# Side-chain changes in a minibinder against a HicA family toxin

The target is a type II toxin-antitoxin system HicA family toxin from Bacillota.

Target sequence: MSKIEKLIAKIENYKSGNKIEFSDLEKYLKYSGFKKKKQNGTSHVIFTHDLLDRPFPIPKHGNSVKEVYVKKAVELVEEINYRKEER

Starting minibinder sequence: QSLIDELRNLRRAFERYKRNRKKYRKKDKKYRRRLLNAIKDAEKAFDRYLRENPGEDDDDYEELLKRYFELITDIFTYLLEDFDLDDYDIDNYL

The predicted pose of the binder on its target:
């Protein structure tokens, strides 16, 4: 498997207790077509996608990211894939 | 409850920010700072809530997570639509 395919599997097969780095989640989201913006004055990195109606704000504190944000990211990518097939 | 109180505070700060955005453009920085501080406080309360309720999965827990995410998303939706170049750091590299 390629590096990106291994990353996708790591994120999408995420299990409670596993540690996911923020940079890994960023790569996953960028590969999935998200654009990144930083909101000055907050810890949040704001991810947007043309096929989604609403942004996905993720707080960045250090190197890791909480499980609830990883799960939400996977949900949003699944929604994007569904919408790509909707025509 | 600490998370519920902080979500109330955050909603209040958000509504005040929106109300004063057009009326008091220079005072906008004050209300913006209050909003950003309320976001920070709500995040700390959320992080604590998650630590204190590991593996929780009942309807009340899921509803509170949903309330938190919806409010945070509403706020950043508004901030992005309000478009303020001073607030954004455009990064197009991995």
């Amino acid at each position: 498997m390629s590096k990106i395919e291994k990353l996708i599997a790591k994120i999408e097969n995420y299990k409670s207790g596993n540690k996911i780095e923020f940079s890994d989640l960023e790569k996953y989201l960028k590969y999935s077509g998200f654009k990144k913006k930083k909101q000055n004055g907050t810890s949040h990195v704001i991810f947007t996608h043309d096929l989604l109606d609403r942004p996905f704000p993720i707080p960045k504190h250090g190197n890791s990211v909480k499980e609830v944000y990883v799960k939400k990211a996977v949900e949003l990518v699944e929604e994007i894939n569904y919408r790509k097939e909707e025509r | 409850q600490s998370l519920i109180d902080e979500l109330r505070n955050l909603r209040r700060a958000f509504e005040r920010y929106k109300r004063n955005r057009k009326k008091y453009r220079k005072k906008d920085k004050k209300y913006r700072r209050r909003l950003l501080n309320a976001i920070k406080d709500a995040e700390k309360a959320f992080d604590r809530y998650l630590r204190e309720n590991p593996g929780e999965d009942d309807d009340d827990y899921e509803e509170l997570l949903k309330r938190y995410f919806e409010l945070i998303t509403d706020i950043f939706t508004y901030l992005l639509e309000d478009f303020d170049l001073d607030d954004y750091d455009i990064d197009n590299y991995l």

All structures here are computer models, and every effect on binding is predicted from them rather than measured.

## 1. R32Y and F46I

This candidate combines R32Y and F46I in the binder's second helix, and the calculation strongly disfavors it. In the starting design, Phe46 rests against target Val68, while Arg32 only grazes target Gln39 and Asn40. Isoleucine may be too short to replace the phenyl ring, but the candidate cannot be placed reliably on the target, and neither change is tested alone. The starting design remains the running best.

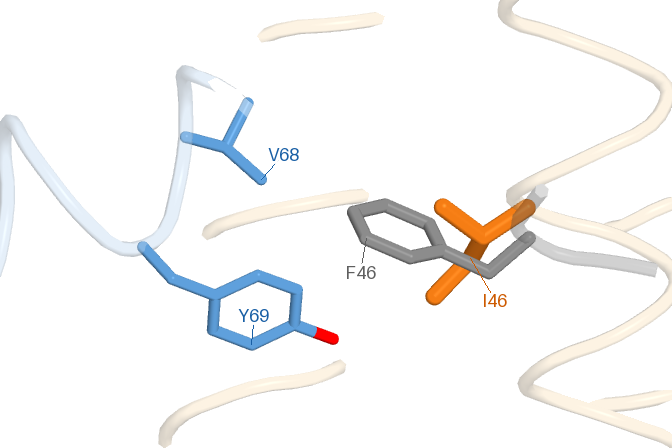
F46I near target Val68 and Tyr69, with the candidate overlaid on the earlier pose, the old side chain gray, the new one orange and target residues blue. These views use one predicted model apiece and draw its polar contacts as dashes; the text follows the consensus of the predictions, so the two can differ.

## 2. T77S and E81K

Together, T77S and E81K in the third helix are predicted to improve binding. Serine keeps threonine's contact with target Pro55, and position 81 has no lasting contact with either charge. Nearby, binder Glu70 gains a backbone hydrogen bond with target Arg54. Losing a methyl group may let the helix settle more comfortably, though the charge reversal could also contribute. Both changes are carried forward.

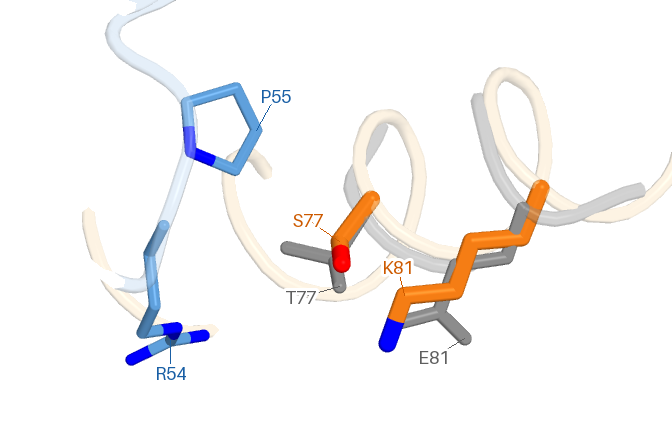
T77S and E81K, with target Arg54 and Pro55.

## 3. F76L and Y93F

With F76L and Y93F, the modelled interaction gets weaker. Phe76, in the third helix, spreads across target Gln39, Thr42, His44, Ile46 and Pro57, whereas leucine reaches only His44 and Pro57. Binder Ile72 also loses target Pro57, and binder Leu80 loses target Pro55. In the binder's tail, position 93 exchanges packing against target Lys36 for a glancing contact with Lys30. Loss of the broad ring at 76 is a plausible cause, although Y93F may share responsibility. Neither change is kept.

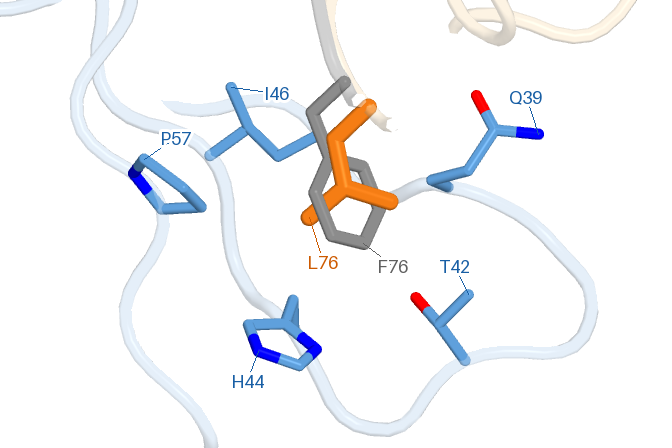
F76L among target Gln39, Thr42, His44, Ile46 and Pro57.

## 4. L80V and Y88N

The pair L80V and Y88N is predicted to diminish binding. From the third helix, Leu80 reaches the nonpolar side chains of target Ile46 and Pro55; the shorter valine merely brushes target Lys37 and Ile46. Tail position 88 has no regular partner before or after, so the lost reach at 80 is the likelier explanation. The running best stays as it is.

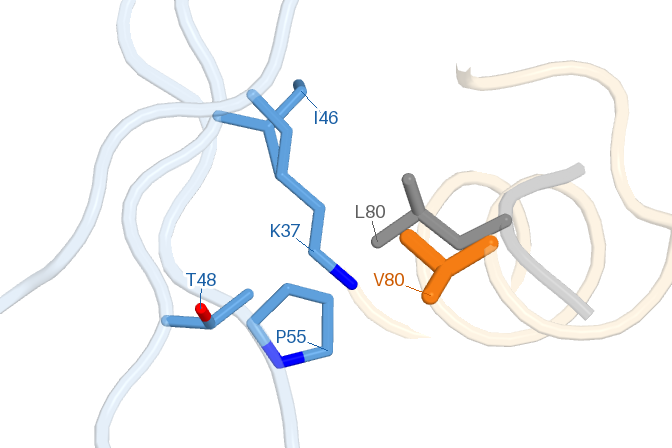
L80V beside target Lys37, Ile46, Thr48 and Pro55.

## 5. T73G

The single change T73G, in the third helix, is favored by the calculation. Threonine leans on target Arg54, while glycine only skims target Pro55 and Pro57. The gains lie elsewhere: binder Asp47 forms a salt bridge with target Lys66, and binder Phe69 reaches target Lys72. Binder Glu70 trades its backbone hydrogen bond with target Arg54 for packing, and binder Leu80 leaves target Pro55.

Glycine usually costs a helix some stability, but here removing a branched side chain may let the surrounding surfaces fit together. T73G joins the running best.

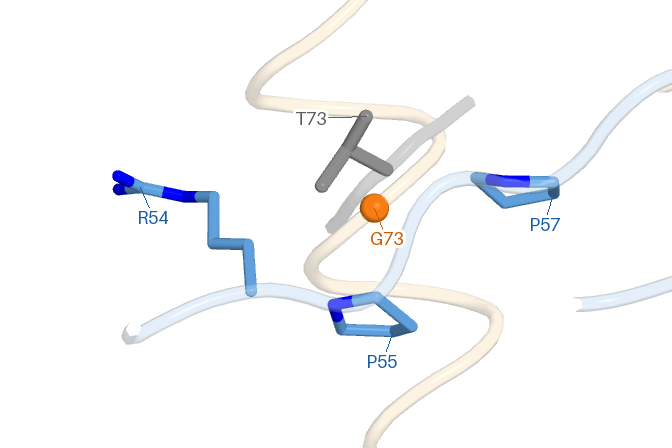
T73G opposite target Arg54, Pro55 and Pro57.

## 6. D28S, I72F and S77G

When D28S, I72F and S77G are made together, the modelled interface improves. In the third helix, position 72 moves from target Pro57 to His44, whose ring is a natural partner for phenylalanine. Gly77 retains only a trace of serine's contact with target Pro55, and loop position 28 stays out of the interface. Binder Leu65 now meets target Val68, and binder Tyr68 both packs against and hydrogen-bonds to target Tyr69.

The new ring and the smaller residue at 77 may jointly reseat the helix, but no single change can be credited. All three are carried forward.

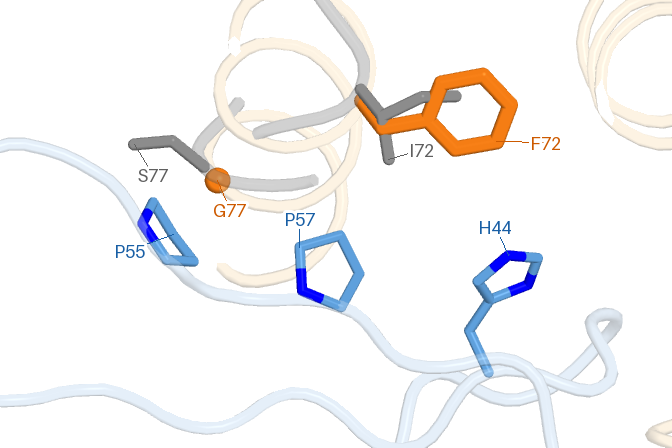
I72F and S77G, with target His44, Pro55 and Pro57.

## 7. S28A, L36F and E43T

Combining S28A, L36F and E43T leaves predicted binding about the same. In the second helix, Phe36 lies against target Gly41 and Thr42, which leucine hardly reaches. Binder Glu43 contacts target Pro59 and His61 and hydrogen-bonds to the latter; threonine keeps Pro59 but exchanges His61 for target His44. Loop position 28 remains unengaged. The gains and losses may cancel, or each may matter little. The changes are not adopted.

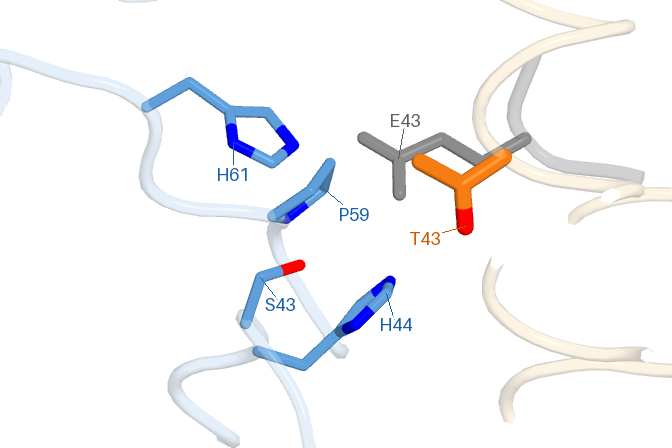
E43T near target Ser43, His44, Pro59 and His61.

## 8. K44D

K44D reverses a charge in the second helix and is neither favored nor disfavored by the calculation. Neither lysine nor aspartate engages the target consistently, which probably explains the indifference. Neighboring binder Glu43 loses its packing against target His61 at no evident cost. The running best keeps Lys44.

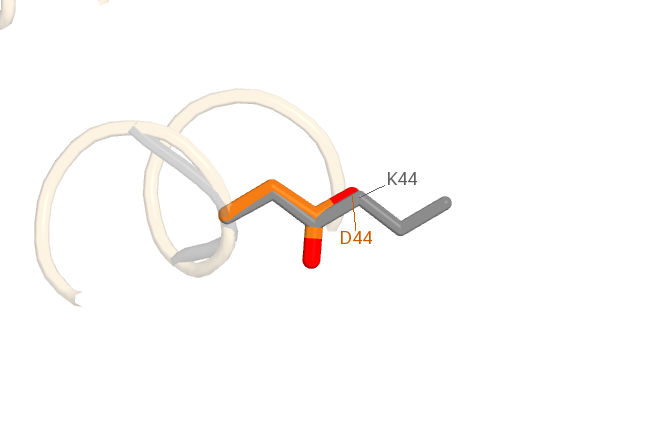
K44D, with no target residue near enough to draw.

## 9. L94R

With L94R at the binder's C-terminus, the modelled interaction is essentially unchanged. Leucine has no stable partner on the target, and arginine, despite its capacity for salt bridges, finds none either. The change is set aside.

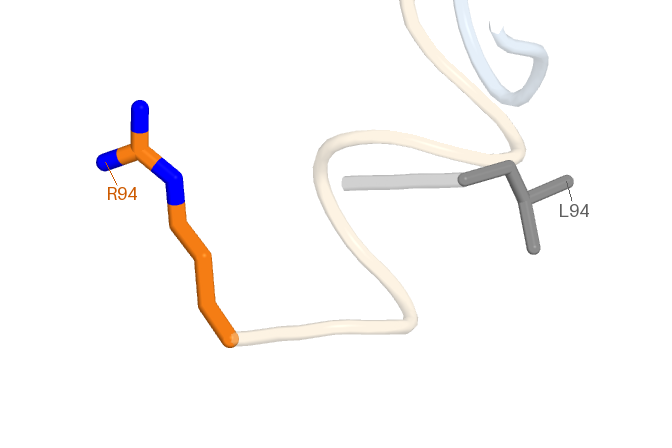
L94R, with the earlier binder overlaid on the new pose and no target residue in drawing range.

## 10. I75V and G77S

The third-helix changes I75V and G77S have little net effect on predicted binding. Position 75 makes no persistent contact as either residue. Ser77 restores fuller contact with target Pro55, without an apparent benefit. Both glycine and serine thus seem acceptable here, which also cautions against crediting S77G for the gain in candidate 6. The running best retains Ile75 and Gly77.

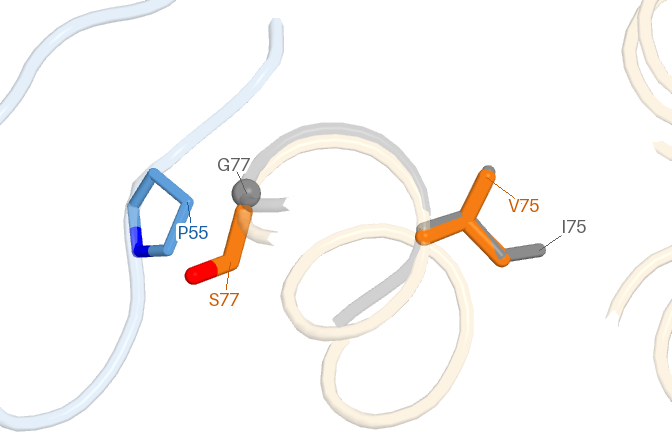
G77S and I75V, with target Pro55.

## 11. E43T

Made alone, E43T leaves the modelled interface about as good as before. Threonine again sits against target His44 and Pro59, giving up glutamate's packing and hydrogen bond with target His61. That bond therefore appears replaceable, perhaps because surface hydrogen bonds compete with water, or because the new contact compensates. Glu43 stays in the running best.

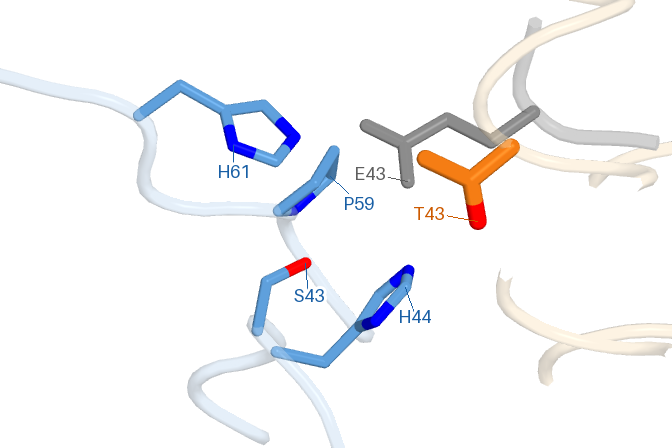
E43T beside target Ser43, His44, Pro59 and His61.

## 12. D91Y

D91Y, in the binder's tail, is predicted to impair binding. Asp91 has no lasting contact in the running best, whereas tyrosine lies against target Asn40. Binder Tyr93 also gains a backbone hydrogen bond with target Ser43 and packing with His44. Meanwhile, binder Glu43 hydrogen-bonds to target His44 and loses both Pro59 and His61.

The tail may be intruding on a region better served by the helices. Since E43T gives up His61 harmlessly, that loss alone is unlikely to explain the result. Asp91 is retained.

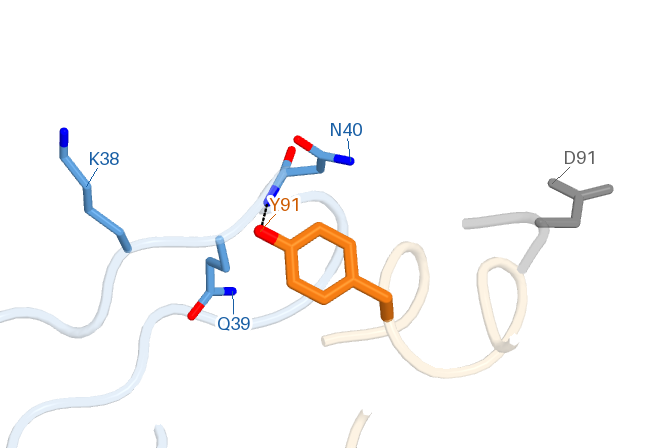
D91Y near target Lys38, Gln39 and Asn40, with the earlier binder overlaid on the new pose.

## 13. E43T and E56S

Pairing E43T with E56S neither boosts nor diminishes predicted binding appreciably. Binder Thr43 repeats the exchange of target His61 for His44 while holding Pro59. Position 56, in the loop between the second and third helices, has no regular partner in either form, so it seems to add nothing to an already neutral change. Neither is carried forward.

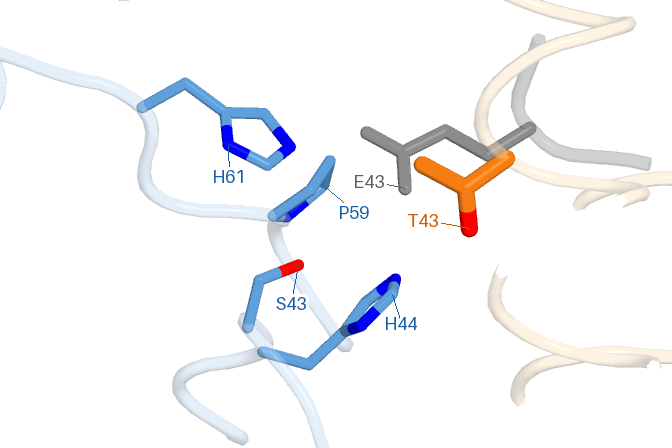
E43T with target Ser43, His44, Pro59 and His61.

## 14. D41N and F83G

After D41N and F83G, the modelled interaction holds roughly steady. Position 41 in the second helix is outside the interface before and after. Phe83, at the end of the third helix, rests on target Gln39, and glycine removes that contact. This ring appears dispensable, possibly because binder Phe76 and Leu79 also cover Gln39. The running best is unchanged.

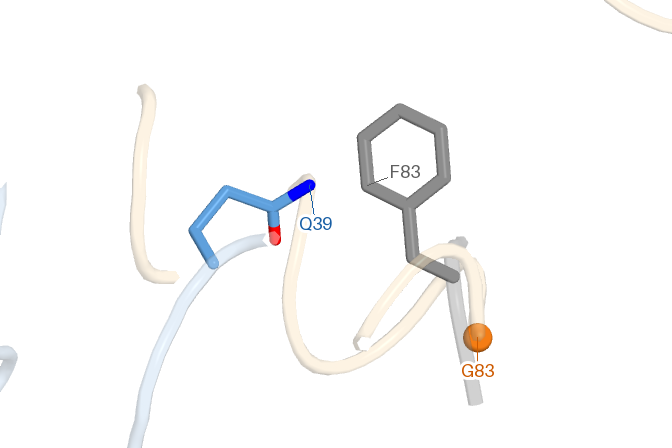
F83G next to target Gln39.

## 15. Y68A, E70Q and L80Y

With Y68A, E70Q and L80Y, all in the third helix, the modelled interface deteriorates sharply. Ala68 loses both the hydrogen bond and the packing with target Tyr69. Gln70 still lies against target Arg54, though without glutamate's complementary charge. Tyr80 keeps target Lys37 but loses Ile46. The whole binder shifts: its Glu43 leaves target Pro59 and His61, and its Ile90 meets target Thr42.

Removing a ring at one end of the contact face while adding bulk at the other may unseat the helix, but the individual effects cannot be separated. None of the changes is kept.

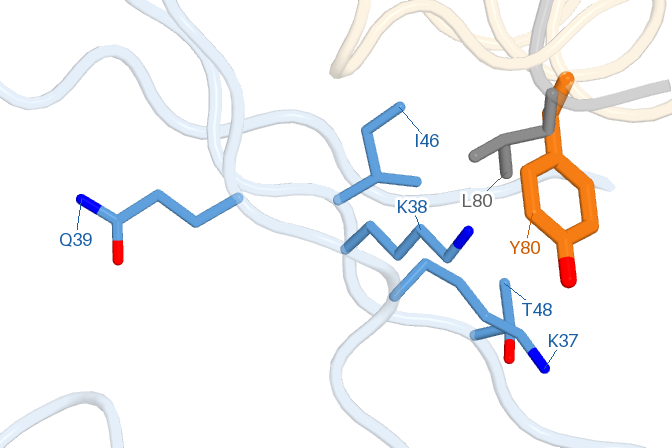
L80Y among target Lys37, Lys38, Gln39, Ile46 and Thr48.

## 16. N20I

N20I, in the first helix, makes no appreciable difference to predicted binding. Neither the polar asparagine nor the nonpolar isoleucine maintains contact with the target, so the added hydrophobic surface presumably has nothing there to bury against. Asn20 stays.

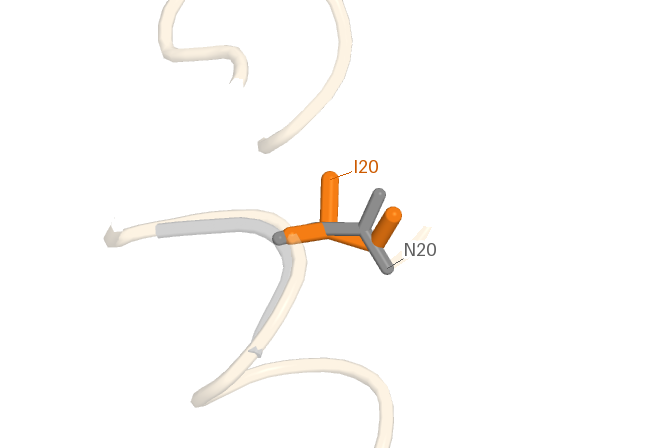
N20I, with no target residue close enough to show.

## The resulting design

The overall best is candidate 6, which the calculation strongly favors over the start and whose interface is predicted with confidence. It carries D28S, I72F, T73G, T77G (by way of serine) and E81K.

Final sequence: QSLIDELRNLRRAFERYKRNRKKYRKKSKKYRRRLLNAIKDAEKAFDRYLRENPGEDDDDYEELLKRYFELFGDIFGYLLKDFDLDDYDIDNYL

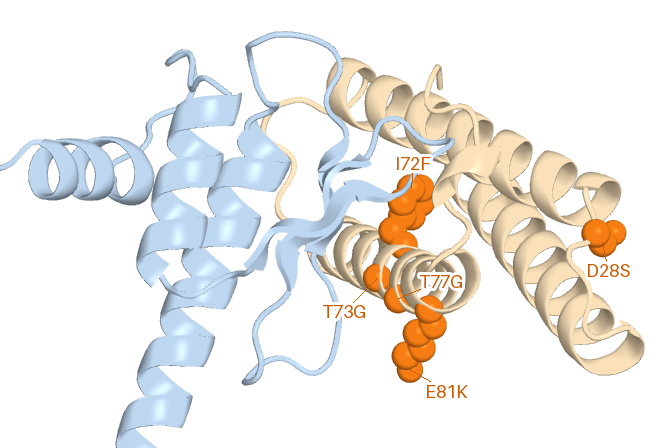
The whole final complex, with the target pale blue, the binder pale orange and side chains that differ from the start as orange spheres.

## What the predictions favor for this target

The predictions favor a third helix that mixes large side chains with very small ones. Binder Phe76 spans the target surface around His44, Ile46 and Pro57, with binder Phe72 also on His44 and Leu80 on target Lys37 and Ile46. Between them, facing target Pro55, the models prefer glycine at 73 and accept glycine or serine at 77. Of these size preferences, only Gly73 rests on a change made alone.

A second patch, around target Val68 and Tyr69, takes nonpolar and aromatic groups: binder Phe46, Leu50, Leu65 and Phe69, together with the hydrogen-bonding Tyr68. Acidic residues border these patches, with binder Glu70 and Asp74 at target Arg54 and binder Asp47 at target Lys66. Binder position 43 accepts glutamate or threonine, both of which touch target Pro59, and the ring at 83 appears optional.

The disfavored candidates suggest avoiding smaller side chains at binder positions 46, 68 and 76, and either valine or tyrosine at 80, although each of these comes with other changes. Tyrosine at 91 is disfavored on its own, even though it adds contacts. A new contact is most promising, in these predictions, when it leaves the helices well seated on both patches.